# Nanobody designs against the CPS-53 (KpLE1) prophage protein

Target, CPS-53 (KpLE1) prophage protein: MASERSTDVQAFIGELDGGVFETKIGAVLSEVASGVMNTKTKGKVSLNLEIEPFDENRVKIKHKLSYVRPTNRGKISEEDTTETPMYVNRGGRLTILQEDQGQLLTLAGEPDGKLRAAGR

Starting nanobody and first template, numbered sequentially: QVQLQESGGGLVQPGGSLRLSCAASGFTFSRSFMSWVRQAPGEGREWVSTIMPTGDTKYYADSVKGRFTIARDNVKNTLYLLMDSLKSDDTAVYYCARLDIYRGKFDYWGQGTQVTVSS

Here is the predicted structure of the unmutated complex.
């Protein structure tokens, strides 16, 4: 299907900020849903992604999580912005670690795409 | 000071199992990407596995998928590599390494622990 050539959305979201962004989304969704049920007033959760150049084979994902949670006294609004570098692989596929077409993950071995010289 | 200290290596027969540990100190372990890298005699370094700071996502080289499991304990600041179904090709010095994702490089390494698989 088309997903073989494009970014794996589940993996992509889970990789942002080392897993912290996904955890925050889960917590925020539950908190807002609870606030909605307690007050019978709508809330809002927003995800914003900006993609910027970072280096020769990577982009930087600026990711913002914001929400409006209704409360008995009104509402609580918060937002949090973090950045995560991502490799741009064949076909534009975004991953936290460079994809190996059989070689980069084994020989280069390292997420930086370079084999670290044996040393001390 | 960042310190990484591996342990748990040894001599094992083919098909055997070992658990490697890496004690970490001097940095916020729970916020770091951590990896295992190995080096066989006379060869370059080979990336083995990486685990995200939360531990939710784990990555493996094709040569070890299904046989090795990376894990972390963010309370004890310890990284693990559970190795099953060991083969002679797994003989190497195994290093614990911290990944700096912004620089895209391993910035600290342990001293290594020897794993020898012999028939």
């Amino acid at each position: 299907m088309a997903s073989e050539r494009s970014t794996d959305v589940q993996a992509f979201i889970g990789e942002l900020d080392g897993g912290v962004f996904e955890t925050k989304i889960g917590a925020v969704l539950s908190e807002v849903a609870s606030g909605v049920m307690n007050t019978k007033t709508k809330g809002k959760v927003s995800l914003n992604l900006e993609i910027e150049p970072f280096d020769e084979n990577r982009v930087k994902i600026k990711h913002k999580l914001s929400y409006v949670r209704p409360t008995n006294r009104g509402k609580i609004s918060e937002e949090d912005t973090t950045e995560t570098p991502m490799y741009v692989n064949r076909g534009g596929r975004l991953t936290i670690l460079q994809e190996d077409q059989g070689q980069l993950l084994t020989l280069a071995g390292e997420p930086d795409g370079k084999l670290r010289a044996a040393g001390r | 000071q960042v310190q990484l200290q591996e342990s748990g290596g040894g001599l094992v027969q083919p098909g055997g199992s070992l658990r490697l540990s890496c004690a970490a100190s001097g940095f916020t372990f729970s916020r770091s990407f951590m990896s295992w890298v190995r080096q066989a005699p006379g060869e370059g370094r080979e990336w083995v596995s990486t685990i995200m700071p939360t531990g939710d996502t784990k990555y493996y080289a094709d040569s070890v998928k299904g046989r090795f499991t990376i894990a972390r304990d963010n309370v004890k600041n310890t990284l693990y590599l559970l190795m099953d179904s060991l083969k002679s090709d797994d003989t190497a010095v195994y290093y614990c390494a911290r990944l700096d994702i912004y620089r895209g490089k391993f910035d600290y390494w342990g001293q290594g622990t020897q794993v020898t698989v012999s028939s």

All structures and binding outcomes here were predicted by computer, and none was measured.

## Met52Thr

Met52Thr, in the binder's CDR2, gave a predicted loss of binding. The methionine had rested against target Gly14, Glu15 and Gly18. A short, polar threonine probably could not cover that surface, although the edited complex was too uncertain to show its contacts. The template was unchanged.

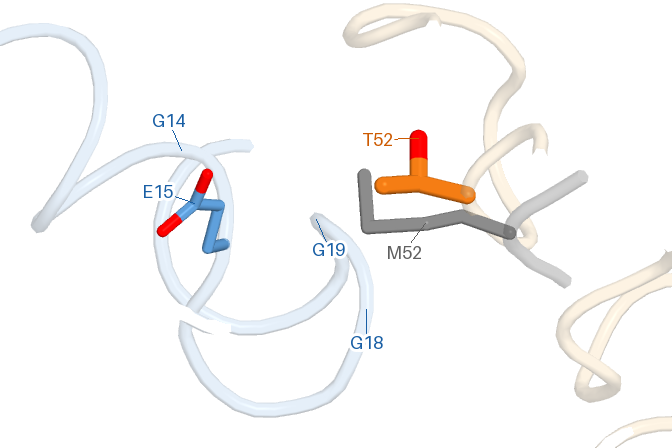
Met52Thr near target Gly14, Glu15 and Gly18, with the old side chain gray, the new one orange and target residues blue. Only one of the repeated predictions is pictured each time, with dashes for its possible hydrogen bonds; the text follows the consensus of the predictions, so the two can differ.

## Pro53Gln and Phe106Val

Pro53Gln in CDR2 and Phe106Val in CDR3 were together predicted to weaken binding and were dropped. Glutamine replaced the proline's packing against target Gly18 with a hydrogen bond to its backbone. Binder Phe106 had grazed target Gly109, whereas valine met target Leu107 in a shifted pose. These contacts did not explain the loss.

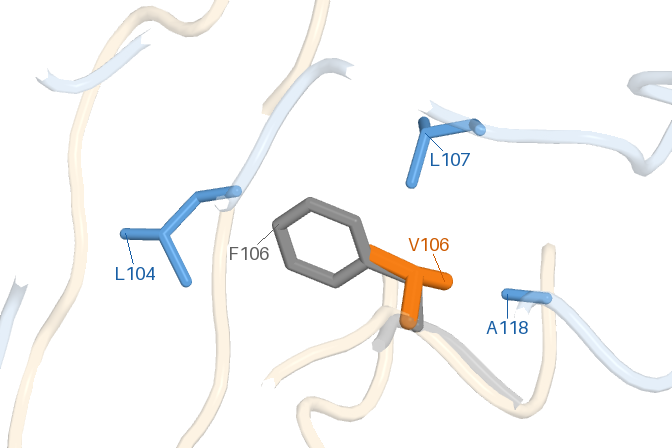
Phe106Val near target Leu104, Leu107 and Ala118, with the old binder superimposed on the new pose.

## Thr54Arg and Lys105Phe

Thr54Arg in CDR2 with Lys105Phe in CDR3 left predicted binding about level, so the template stood. Threonine had hydrogen-bonded to the target's Gly18 backbone. Arginine instead bonded to target Thr23 and the Gly19 backbone and lay against Val20, perhaps an even trade. Binder Lys105 had lacked a steady partner, and phenylalanine only brushed target Leu107 and Ala108.

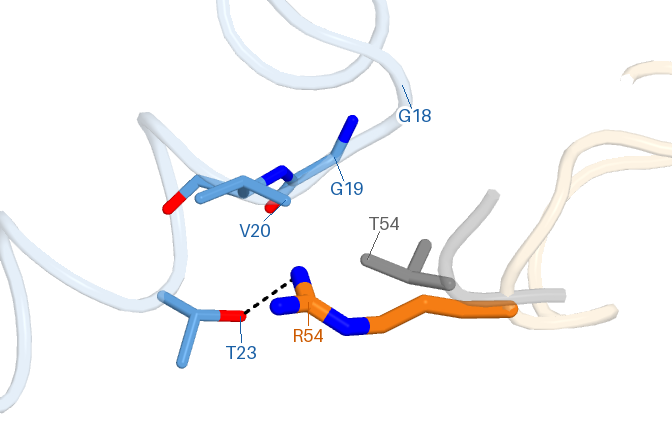
Thr54Arg beside target Gly18, Gly19, Val20 and Thr23.

## Asp56Arg and Gly104Ala

Asp56Arg in CDR2 and Gly104Ala in CDR3 produced a predicted gain, and this design became the template. Aspartate had held a negative charge near target Glu22, whereas arginine packed against that glutamate and formed a salt bridge. Binder position 104 stayed in marginal contact with target Arg58 and Tyr87, now also grazing Leu107. As the pose moved, binder Glu46 and Phe106 settled against target Leu105 and Leu107, respectively. Turning repulsion into attraction was a plausible cause, but neither edit was tested alone.

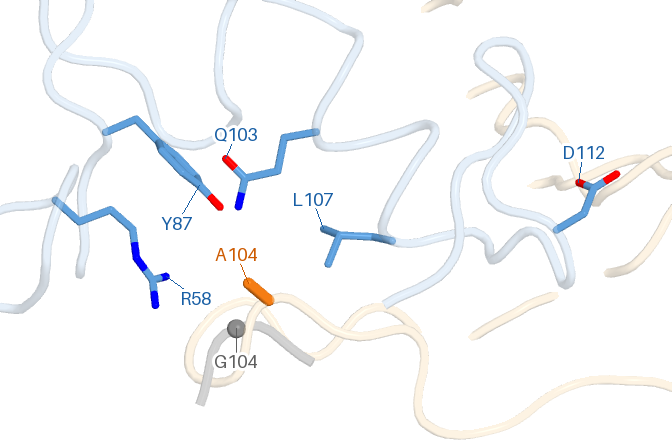
Gly104Ala near target Arg58, Tyr87 and Leu107.

## Lys105Val and Phe106Gly

The CDR3 pair Lys105Val and Phe106Gly brought a predicted loss and was set aside. Binder position 105 had little contact to give up, but Phe106 had lain against target Leu107 and Ala108, which glycine hardly reached. The binder's framework also lost contact with target Leu104 and Leu105. Removing the ring may have left this hydrophobic stretch uncovered and the loop more flexible.

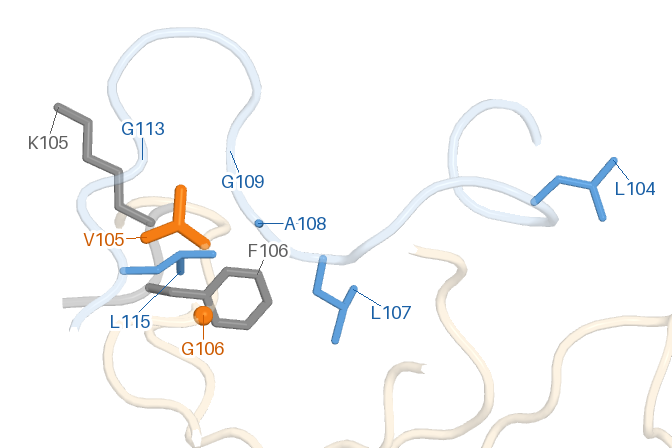
Lys105Val and Phe106Gly near target Leu104, Leu107 and Ala108.

## Arg31Ser and Phe106Val

Combining Arg31Ser in CDR1 with Phe106Val in CDR3 was predicted to weaken binding, and neither edit was kept. Serine lost the arginine's salt bridge to target Asp17, while valine failed to maintain the ring's contacts with target Leu107 and Ala108. Framework packing on target Leu104 and Leu105 disappeared again. Either edit could have been responsible.

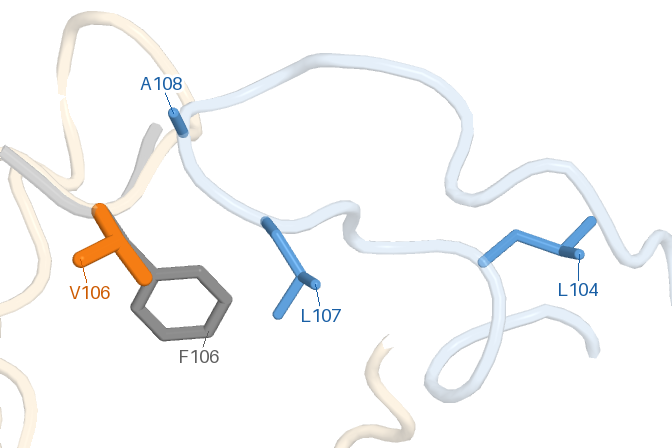
Phe106Val beside target Leu104, Leu107 and Ala108.

## Ile101Phe and Ala104Phe

Ile101Phe and Ala104Phe, both in CDR3, caused a large predicted loss and were discarded. Binder Ile101 had packed against target Pro85 and hydrogen-bonded through its backbone to target Arg58, which binder Ala104 also skirted. No reliable pose emerged for the new design, so crowding by the two added rings remained only a possible explanation.

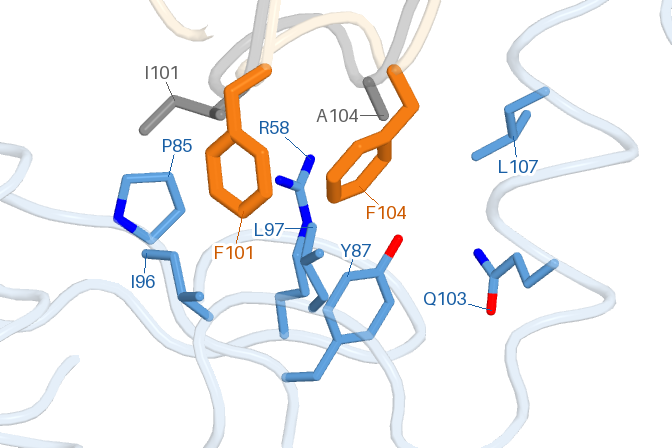
Ile101Phe and Ala104Phe near target Arg58, Pro85 and Tyr87.

## Arg56Asn and Tyr102Trp

Arg56Asn in CDR2 and Tyr102Trp in CDR3 were predicted to strengthen binding, and both entered the template. Asparagine replaced the salt bridge to target Glu22 with a hydrogen bond. Tryptophan gave up the tyrosine's hydrogen bond to the target's Glu83 backbone but kept its own backbone bond to target Arg58. Its larger ring extended the packing from target Pro85 to Phe54, Lys60, Glu83 and Thr84. Binder Thr54 also gained hydrogen bonds to target Gly18 and contact with Val20. Broader aromatic coverage, a better seated CDR2, or both may have accounted for the result.

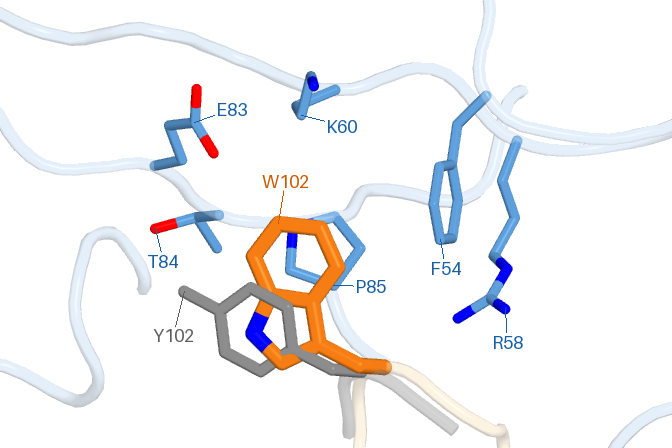
Tyr102Trp among target Phe54, Arg58, Lys60, Glu83, Thr84 and Pro85.

## Leu99Asn and Trp102Glu

With Leu99Asn and Trp102Glu in CDR3, the design showed a predicted loss, and the template was retained. Asparagine lost the leucine's faint contacts with target Leu97 and Leu107. Glutamate preserved the backbone bond to target Arg58 but packed only against target Phe54. A smaller, charged side chain seemed a poor substitute for the broad ring, though the edit at binder position 99 may have contributed.

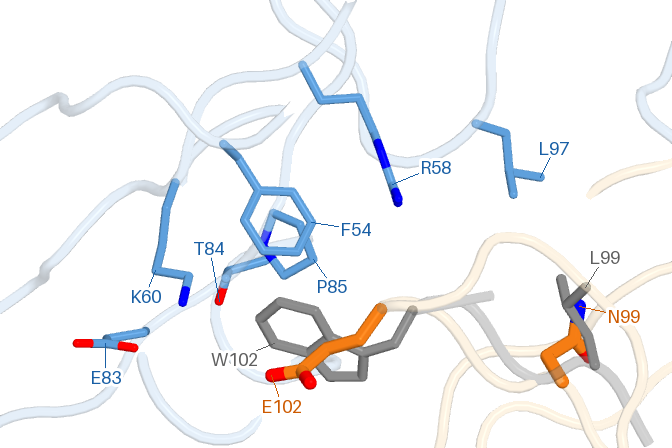
Leu99Asn and Trp102Glu near target Phe54, Arg58, Pro85 and Leu97.

## Phe33Tyr

Phe33Tyr in CDR1 made no appreciable difference to predicted binding and was not adopted. Both rings sat against target Gly18 and Ile96, and tyrosine added a hydrogen bond to the Gly18 backbone. That bond may only have repaid the cost of taking the hydroxyl out of water.

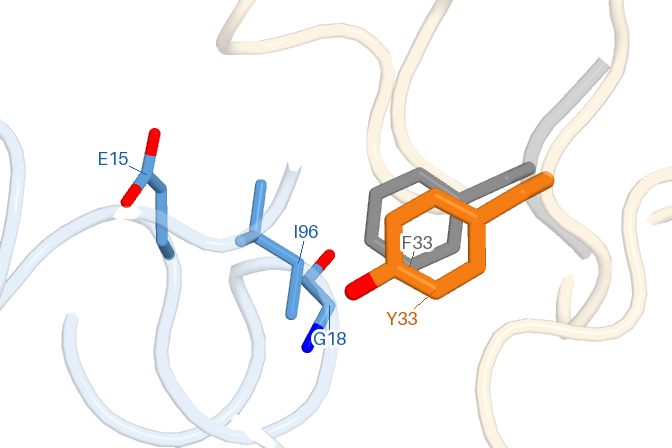
Phe33Tyr beside target Glu15, Gly18 and Ile96.

## Trp102Ile and Lys105His

The CDR3 edits Trp102Ile and Lys105His led to a large predicted loss and went no further. Isoleucine kept the backbone bond to target Arg58, but its packing shrank to target Pro85. Histidine reached target Lys114, where lysine had only skimmed target Glu110. Lost aromatic coverage was the likelier cause, suggesting that hydrophobicity alone was insufficient at binder position 102.

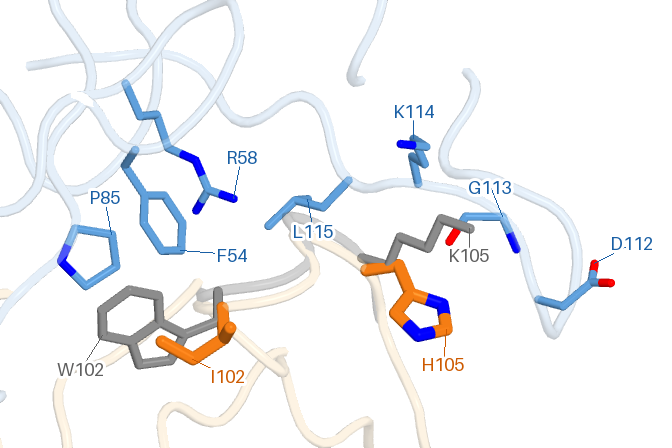
Trp102Ile and Lys105His near target Phe54, Arg58, Pro85 and Lys114.

## Phe106Tyr and Tyr108Val

After Phe106Tyr and Tyr108Val in CDR3, predicted binding was much the same, and the template stayed. The ring at binder position 106 moved from target Leu107 and Ala108 to Leu104 and Leu105, apparently exchanging one hydrophobic patch for another. Valine lost the contact that binder Tyr108 had made with target Arg116, at no evident net cost.

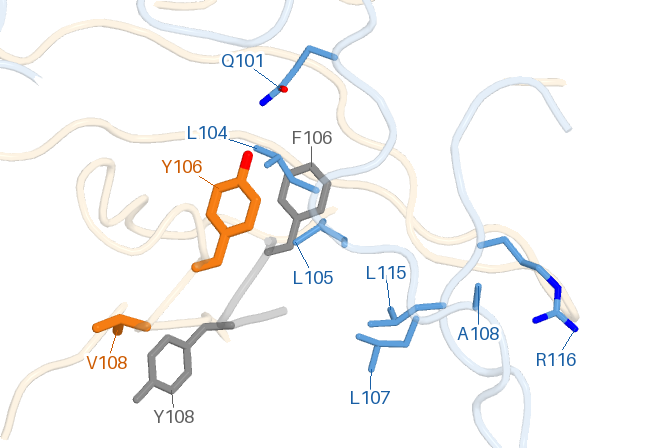
Phe106Tyr and Tyr108Val near target Leu104, Leu105, Leu107, Ala108 and Arg116.

## Thr57Met

Thr57Met in CDR2 yielded a predicted gain and was carried into the template. Threonine had made no lasting contact, whereas methionine lay along target Ala11, Gly14 and Glu15. Its long, flexible side chain probably suited the helix face left open by the small alanine and glycine. Because the edit came alone, the gain could be assigned to it.

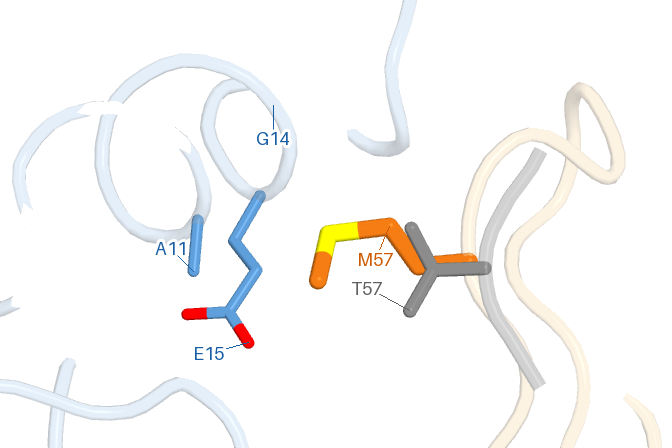
Thr57Met beside target Ala11, Gly14 and Glu15.

## Lys105Glu

Lys105Glu in CDR3 was essentially neutral for predicted binding, and the template kept lysine. That lysine had leaned on target Lys114, while glutamate only grazed target Leu107. Tolerance of a charge reversal suggested that this position contributed little.

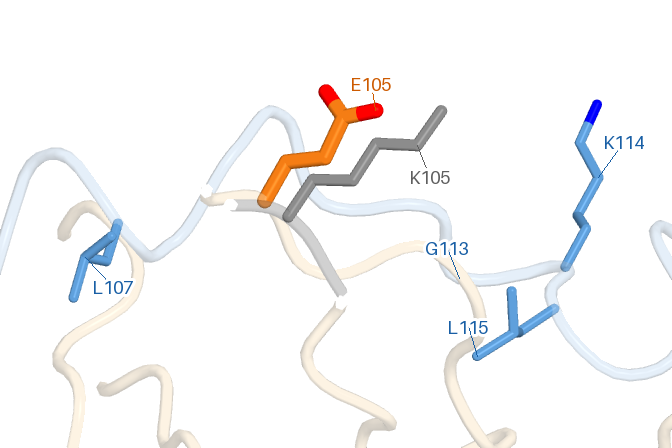
Lys105Glu near target Leu107, Lys114 and Leu115.

## Met52Asn

Met52Asn in CDR2 was predicted to weaken binding and was left out. Asparagine exchanged the methionine's packing against target Glu15 and Gly18 for a hydrogen bond to the Gly18 backbone, and binder Met57 lost touch with target Gly14. As with threonine, a short polar residue seemed unable to replace the nonpolar coverage.

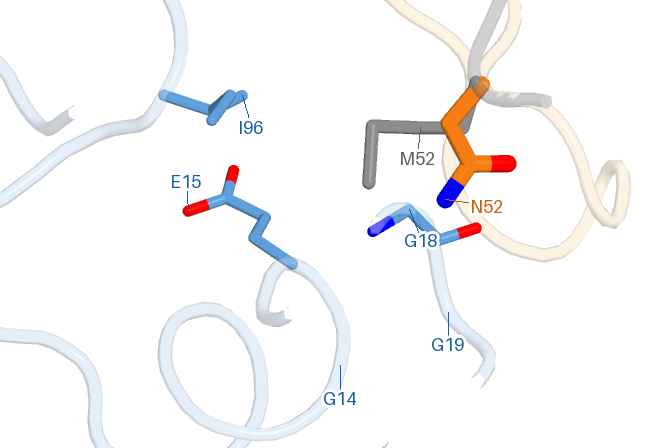
Met52Asn beside target Gly14, Glu15 and Gly18.

## Thr54Leu

Thr54Leu in CDR2 left predicted binding roughly unchanged and was not taken forward. Leucine kept the contacts with target Gly19 and Val20 but lost the hydrogen bonds to Gly18 as the pose shifted. Those bonds were perhaps worth little, or the added nonpolar surface offset their loss.

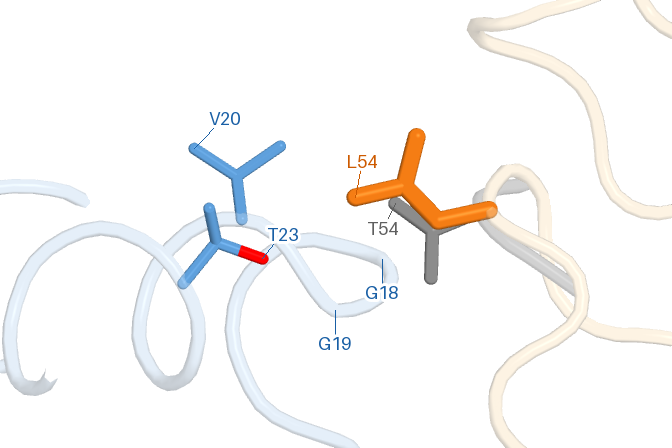
Thr54Leu beside target Gly18, Gly19, Val20 and Thr23.

## Asp56Asn, Thr57Met, Tyr102Trp and Gly104Ala

The best design was the template established by Thr57Met. It differed from the start by Asp56Asn, Thr57Met, Tyr102Trp and Gly104Ala, with a large predicted gain and a confidently modelled interface.

Final nanobody: QVQLQESGGGLVQPGGSLRLSCAASGFTFSRSFMSWVRQAPGEGREWVSTIMPTGNMKYYADSVKGRFTIARDNVKNTLYLLMDSLKSDDTAVYYCARLDIWRAKFDYWGQGTQVTVSS

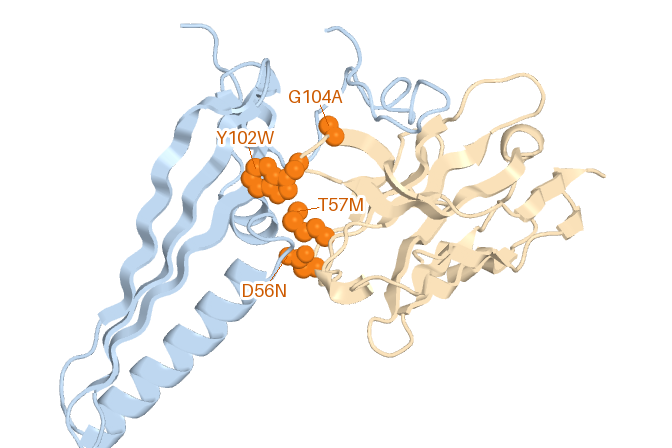
The whole final complex, with the target pale blue, the binder pale orange and side chains that differ from the start as orange spheres.

## What the predictions favored

Along the target's Ala11 to Gly18 stretch, the predictions favored long nonpolar side chains, with single edits supporting methionine at binder positions 52 and 57. Opposite target Glu22, designs with asparagine or arginine at binder position 56 fared better than those with aspartate. The final interface also included binder Arg31 paired with target Asp17, and binder Phe33 and Tyr59 against target Ile96.

In CDR3, the favored arrangement was binder Trp102 spread over target Phe54, Lys60 and Glu83 to Pro85, with the backbones of binder residues 101 and 102 bonded to target Arg58. The binder also did best with a small residue at 104 and an aromatic ring at 106, though these CDR3 preferences all rested on paired edits. Binder positions 54 and 105 tolerated change.

The predictions argued against short polar binder residues at 52, an acid at 56, smaller nonaromatic residues at 102 or 106, and phenylalanines at both 101 and 104. An added hydrogen bond to the target's Gly18 backbone was not enough for a predicted gain.